The starting design is a 72-residue minibinder set against an aminoacyl-tRNA hydrolase from Vibrio. All structures and binding effects described here come from computed models of the complex, not from measurement.

Target sequence: MKNQDLTVYLADDIDMNLGKAIAQVAHATGAAWLARMKPSQQEDNQITLTLTPSARVALEQNLALAPKIVPVSQQELPTEEEQHIEIIDAGKTIFERPTKTCVAVSTVLGDALPDSQRLLFNDDVINYKQTFFVNRKLIATLALSDQQIMSLFAKASLAIILEPVTDGRLNLNISEPLYQWITSAFGKTVVGTKKVSKLLEVSALLDEDHIHYRRVYFNDYCLGYCTQPIDAKVIHKYTKYKTFNLLS

Starting binder: MEIILRKEFRKKLKNSGFEAVYRIYFDGENYFFAIIYLDEKGKEKLFAKESGFSSLDAAEKRLELVAKLLSD

The two are predicted to dock like this:
């Protein structure tokens, strides 16, 4: 097995629309990196997440920043850690019970930390959600594959986590949206519109409200945006803006 | 390595305060275009860029097609 950057194995035999697949792939991508971050309490309400040595090298070399997506049946999803496998349970939004939807694997990130050394989280809590805004007309016009779209948005989602990393460390106050998001359901909402004017209006609204977001590009075409985590109590201001609907 | 603006045109977006700005440049070797949107405060937001056109006419025809396909 050669040097494996980052692969997300995605179940293709379960009922999962594009928007949900984008969210699951982004979740697996982020979780792979979080499993290589060791928490330590610095002071009251301050947490430092320190990358493992292998993950720090991968970051410095710009590796494992975007997943290669490999469709498989659910039964073929990796179940062992011989390839540094992350096992991701699906949320409750599309299935009657927890369902394994995808698994992230990376040799360049090195071994995942044992569960006892990872950041604790509670997936029953939904205080913050990241939002993806997708230009539906553009993805259709460019004839992008679902895998291309998933990889691009997963890269952008991960960049929200990794962008503030300095010297292999991420310093967080526990009150910050980023900390609250990664320690809860790690939720994501994927919406789209065919109206370029509404994409522009929502970005101006995000700017006005001082909500950080990344523009997602394919060959210098802006496919949309990926936001910092947004307070779930007010997120509908953006996700239900005008012509936006859940991406199917 | 001088980038020269060769053509620019603008279009107001209906039902918003935003303006689309279409520019074609020459980079000394090839033409490229950019589609830029100006928000209500005049802030430029790059929306699309395509490079590698051998002539102004080729860049313009492609830009017009893209602009038409991506308009509201």
């Amino acid at each position: 097995m050669k040097n494996q950057d980052l692969t997300v194995y995605l179940a293709d035999d379960i009922d999962m629309n594009l928007g949900k697949a984008i969210a699951q792939v982004a979740h697996a991508t982020g979780a792979a990196w979080l499993a290589r971050m060791k928490p330590s309490q610095q002071e009251d309400n301050q947490i430092t997440l320190t990358l493992t040595p292998s993950a720090r090298v991968a970051l410095e070399q710009n590796l494992a920043l975007a997943p290669k997506i490999v469709p498989v049946s659910q039964q073929e999803l990796p179940t062992e850690e011989e390839q540094h496998i992350e096992i991701i349970d699906a949320g409750k939004t599309i299935f009657e019970r927890p369902t394994k939807t995808c698994v992230a694997v990376s040799t360049v990130l090195g071994d995942a930390l044992p569960d006892s050394q990872r950041l604790l989280f509670n997936d029953d809590v939904i205080n913050y959600k990241q939002t993806f805004f997708v230009n539906r007309k553009l993805i259709a016009t460019l004839a992008l594959s679902d895998q291309q779209i998933m990889s691009l948005f997963a890269k952008a989602s991960l960049a929200i986590i990794l962008e503030p990393v300095t010297d292999g460390r991420l310093n967080l106050n526990i009150s910050e949206p980023l900390y609250q998001w990664i320690t809860s359901a790690f939720g994501k909402t994927v919406v789209g519109t065919k109206k370029v004017s509404k994409l522009l209006e929502v970005s101006a609204l995000l700017d006005e409200d001082h909500i950080h977001y990344r523009r997602v590009y394919f060959n210098d075409y802006c496919l949309g945006y990926c936001t910092q985590p947004i307070d779930a109590k007010v997120i509908h201001k953006y996700t239900k803006y005008k012509t936006f609907n859940l991406l199917s | 390595m001088e980038i020269i603006l060769r053509k620019e045109f603008r279009k107001k977006l209906k039902n918003s305060g935003f303006e689309a700005v279409y520019r074609i440049y020459f980079d000394g070797e090839n033409y490229f275009f950019a589609i830029i949107y100006l928000d209500e405060k005049g802030k430029e937001k790059l929306f699309a860029k395509e490079s590698g056109f051998s002539s102004l006419d080729a860049a313009e025809k492609r830009l017009e097609l893209v602009a038409k396909l991506l308009s509201d």

The binder's fourth strand runs alongside the target, with backbone hydrogen bonds from binder L46, F47 and K49 to target Y217, C222 and D220. Binder F18 and Y37 lean on the target helix bearing L200. The binder's own helix lies over target L138, T141 and Y221, and its last residue, D72, reaches target V196 and S197. Each mutant is compared with the parent sequence, the best design up to that point.

The first mutant is N15G/F18L. Binder N15 grazes target K198 and E201, while F18 rests on target L200, E201 and A204. For binding to the target, the pair is predicted to be harmful, and the parent sequence stays. The mutant has no reliable placement. Leucine may cover the helix less well than a ring, or glycine may loosen the loop.

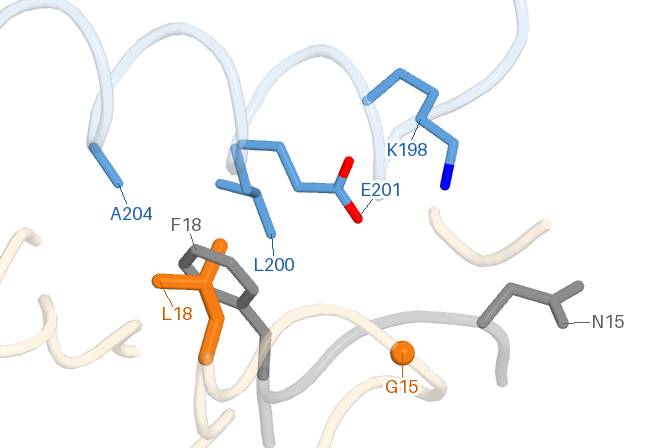
F18L and N15G beside target K198, L200, E201 and A204, with old side chains in gray, new ones in orange and target residues in blue. These views use one predicted model apiece and draw its polar contacts as dashes; the text goes by what most predictions agree on, which may be fewer bonds.

In F47E/R62Y, the edits fall on a strand residue whose backbone pairs with target C222 and a helix residue that brushes target Y221. When they are modeled, the complex is strongly destabilized, so both are dropped. No dependable pose emerges. Glutamate can make the same backbone bonds as phenylalanine, so its share of the loss would presumably come from its charged side chain.

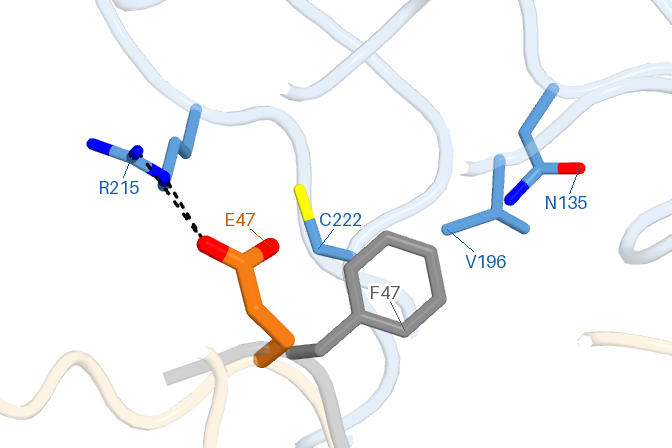
F47E with target N135, V196, R215 and C222.

V66T/L69H alters the binder's helix, where V66 lies against target Y221 and L69 against target T141. Modeling suggests that the binder loses much of its affinity, and the parent sequence is kept. The mutant's position is uncertain. Both edits add polarity to a greasy helix face, which probably suits these target surfaces poorly.

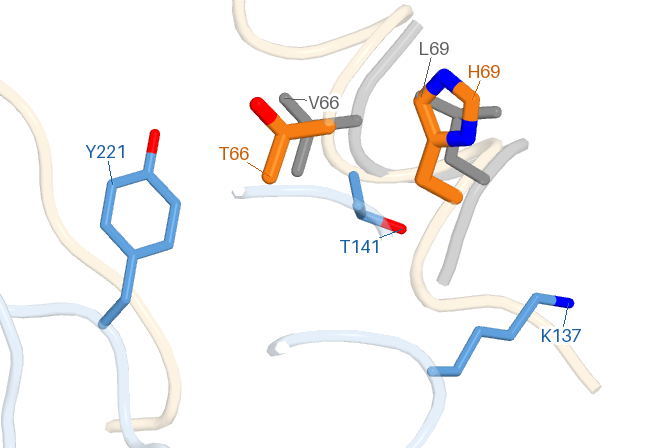
L69H and V66T near target K137, T141 and Y221.

Next comes L70E/S71T. Binder L70 nestles among target L138, T141 and Y221, and the backbone of S71 hydrogen-bonds to target K137. Judged against the parent sequence, this mutant's predicted hold is far looser, and it is set aside. The model cannot place it with assurance. Burying a carboxylate in a largely nonpolar patch is a plausible cost, though the threonine may contribute.

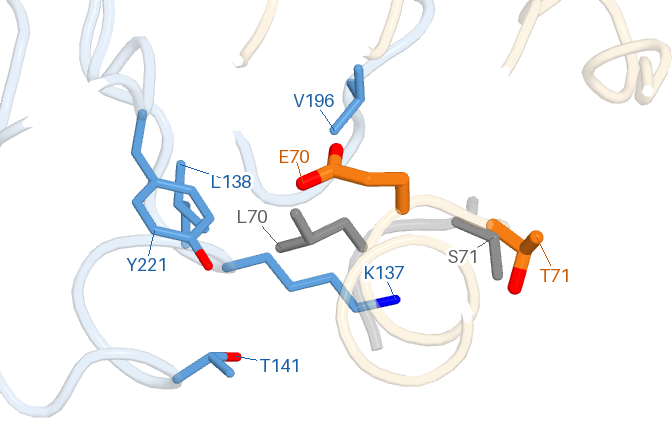
L70E and S71T with target K137, L138, T141, V196 and Y221.

M1S/L13I changes the binder's first residue, which has no lasting target contact, and a loop leucine that touches target S197. For predicted binding, the pair is beneficial, and the mutant becomes the parent sequence. I13 still touches target S197 and S1 remains free, so the contacts do not explain the gain.

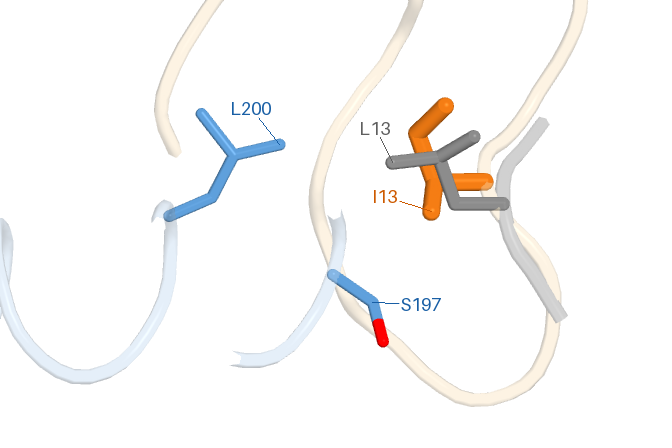
L13I beside target S197 and L200.

Consider K11R/Y37V. Binder K11 lies away from the interface, while Y37, on the third strand, presses against target V196 and L200. The edits help binding in the model, and both are carried forward. R11 makes no steady contact, and V37 retains only target L200. Elsewhere, binder N15 gains a backbone hydrogen bond to target K198, K45 gains a hydrogen bond to target Y213, and L70 leaves target L138, T141 and Y221. The smaller, strand-favoring valine may let the binder settle differently, although its effect is not separated from that of K11R.

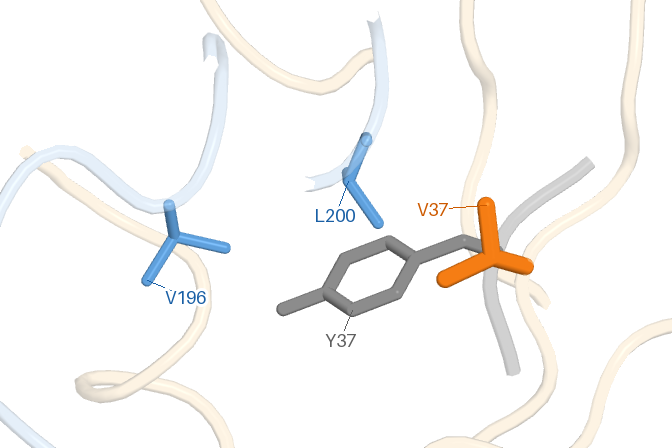
Y37V beside target V196 and L200.

R62Y/D72E revisits the arginine that skims target Y221 and lengthens the terminal aspartate, which lies against target K195 and hydrogen-bonds to target S197 and the backbone of V196 and S197. The pair is computed to be very harmful to binding and is discarded. No trustworthy pose is found. An extra methylene could push the carboxylate out of register, but R62Y has now appeared in two weakened mutants and is also suspect.

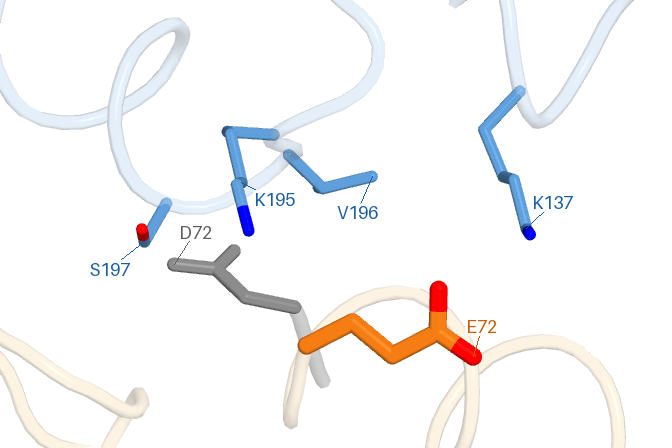
D72E with target K137, K195, V196 and S197.

In L69E/S71Q, the original leucine contacts target K137 and T141, and the serine's backbone bonds to target K137. When these edits are modeled, the complex is greatly destabilized, leaving the parent sequence unchanged. The docking is unresolved. Glutamate might seem a good partner for the target lysine, but this result and the earlier one with histidine both fit a preference for nonpolar contact at binder position 69.

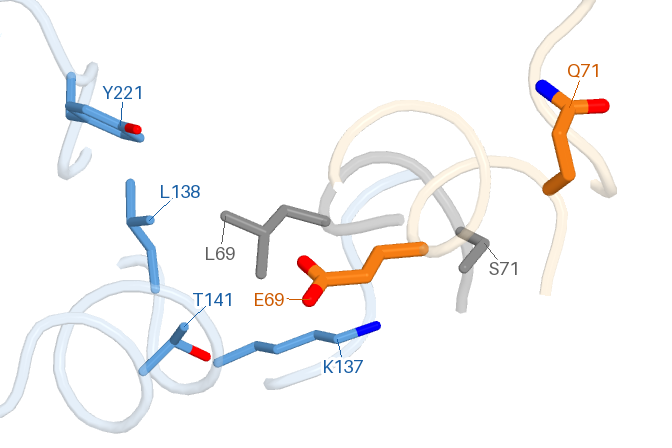
L69E and S71Q, laid onto the parent's pose, near target K137, L138, T141 and Y221.

V66T/L70R replaces the valine against target Y221 and a leucine that now only grazes target V196. Modeling suggests a steep loss of affinity, and neither edit is kept. The binder adopts a different pose, with T66 faintly touching target V196 and S197, and R70 faintly touching target E201 and Y241. A less hydrophobic helix face may no longer hold the original arrangement.

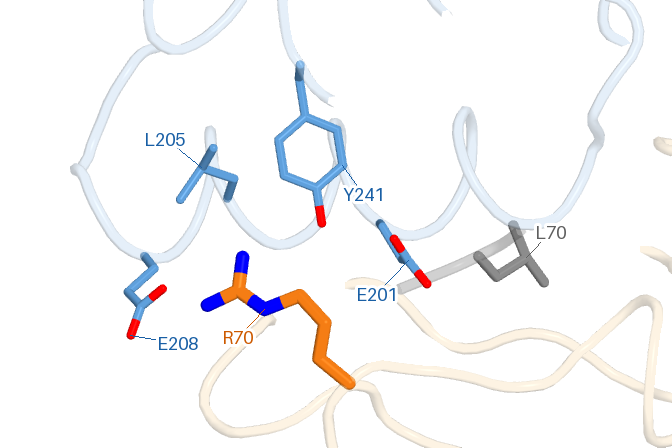
L70R, with the parent laid onto the mutant's pose, near target E201, L205, E208 and Y241.

L46G/K68Q edits the binder's fourth strand and its helix. L46 lies on target Y217 and bonds to it through the backbone, while the backbone of K68 bonds to target K137. The mutant's predicted hold is much looser than that of the parent sequence, which remains in place. No convincing pose results. Glycine removes the side-chain contact and favors strands poorly, so it may undermine the pairing.

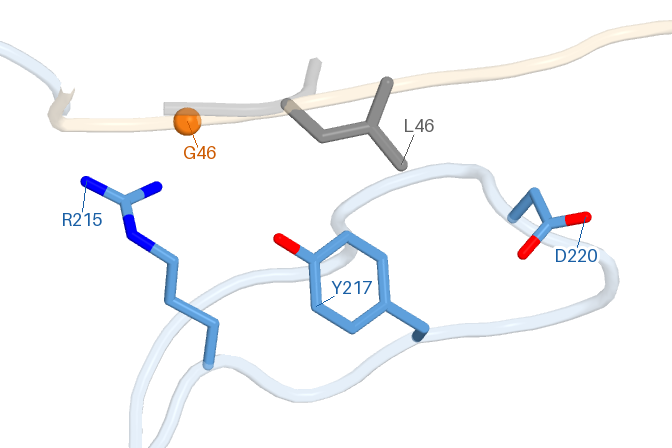
L46G, laid onto the parent's pose, with target R215, Y217 and D220.

L70F/D72S enlarges the leucine near target V196 and shortens the aspartate that bonds to target V196 and S197. For modeled binding, the combination is severely detrimental and is not retained. Its placement is again unreliable. Serine lacks the charge and reach of aspartate, and phenylalanine may crowd the end of the helix.

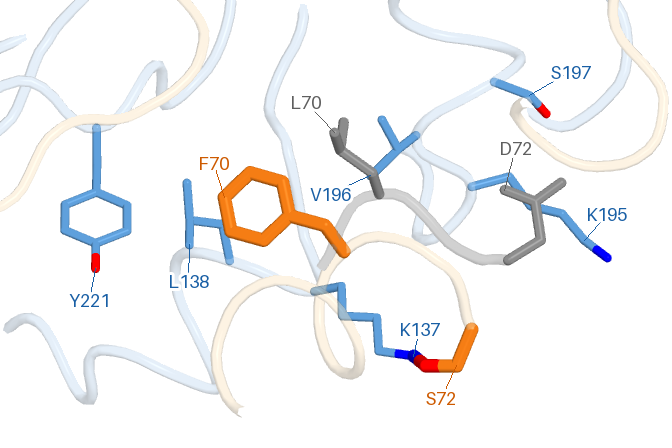
D72S and L70F with target K137, L138, K195, V196, S197 and Y221.

Now take I36N/K45Y. Binder I36 has no stable target contact. K45 hydrogen-bonds to target S203 and Y213 and forms a salt bridge with target D207, but it also lies against the like-charged target R215. The edits help predicted binding, and this mutant becomes the parent sequence. Y45 gives up those polar bonds and rests on target R215, while N36 stays clear of the target. Binder S16 and L46 gain contact with target S197 and D220, respectively, and N15 loses its hydrogen bond. Replacing repulsion with a ring against arginine plausibly outweighs the lost salt bridge, though I36N may share the credit.

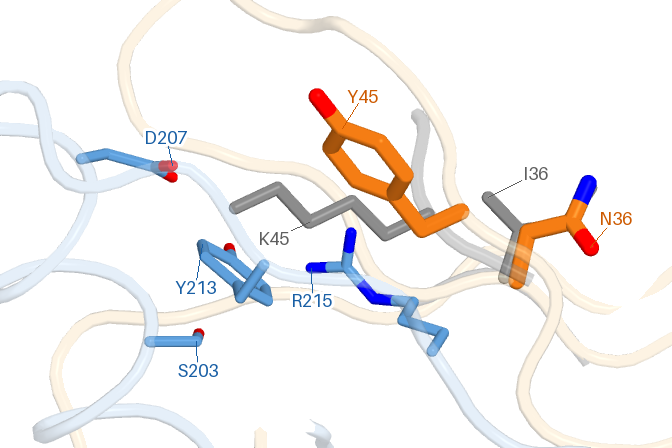
K45Y and I36N with target S203, D207, Y213 and R215.

F18L/L70F moves an aromatic ring from one site to another. Binder F18 covers target L200, E201 and A204, and L70 brushes target V196. The exchange is predicted to be very harmful to binding and is dropped. L18 no longer reaches target A204, and F70 still only brushes target V196. Binder I13 slides from target L200 to S197, among other small rearrangements. Reduced helix coverage could matter, but the first mutant suffered less with F18L, which casts suspicion on L70F too.

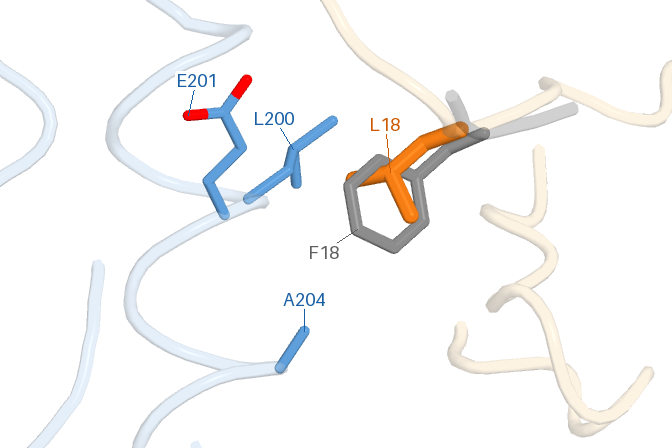
F18L beside target L200, E201 and A204.

E2K/F47E reverses a charge away from the interface and again replaces the phenylalanine paired with target C222. When it is modeled, the complex is sharply destabilized, so the parent sequence stands. K2 remains free, but the pose shifts. E47 forms a salt bridge with target R215, hydrogen-bonds to target Y225 and N135, and touches target L200 and C222, yet loses the backbone pairing with C222. The new polar contacts apparently cannot repay the lost pairing and the cost of burying a charge.

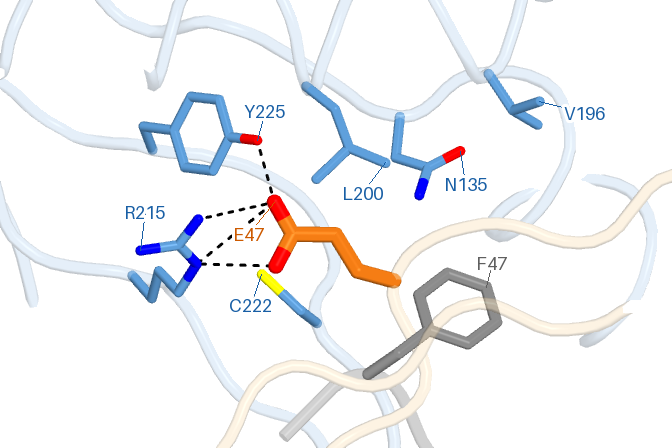
F47E with target N135, V196, L200, R215, C222 and Y225.

In K49R/L70F, the original lysine lies against target D220 and pairs with its backbone, while the leucine lightly touches target V196. Modeling suggests a large loss of affinity, and the edits are not adopted. R49 preserves the lysine's contacts, and binder F70 and F47 both settle against target V196, so the contacts offer no clear explanation. Every mutant carrying L70F fares much worse, which points to the bulky ring without isolating it.

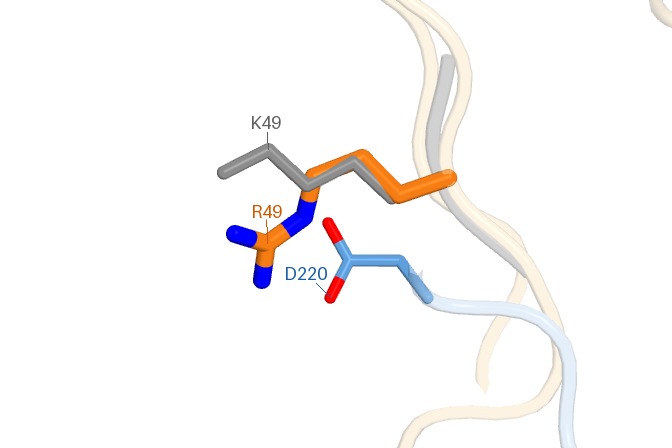
K49R beside target D220.

The best design overall is the one reached with I36N/K45Y, carrying M1S/K11R/L13I/I36N/Y37V/K45Y in all. Its interface is modeled with confidence, and its predicted binding is far better than that of the starting design.

Final binder: SEIILRKEFRRKIKNSGFEAVYRIYFDGENYFFAINVLDEKGKEYLFAKESGFSSLDAAEKRLELVAKLLSD

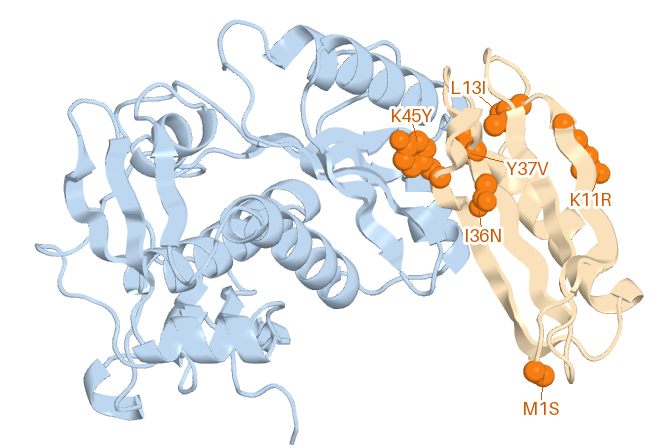
The whole final complex, with the target in pale blue, the binder in pale orange and side chains that differ from the start as orange spheres.

The predictions favor a binder whose strand keeps its backbone bonds to target Y217, D220 and C222, with hydrophobic L46 and F47 rather than glycine or glutamate. Around target L200, they favor compact branched side chains at binder positions 13 and 37 and a phenylalanine at 18 that reaches target A204. Beside target R215, tyrosine at binder position 45 is preferred to lysine, even at the price of a salt bridge.

On the binder's helix, the models favor aliphatic V66 against target Y221 and L69 against target T141. They also favor leucine at 70, despite its slight contact, and a terminal aspartate bonded to target V196 and S197. Polar or charged replacements at binder positions 66, 69 and 70, a ring at 70, and a longer or shorter side chain at 72 are best avoided. Because the edits always come in pairs, these preferences are inferences, strongest where several mutants agree.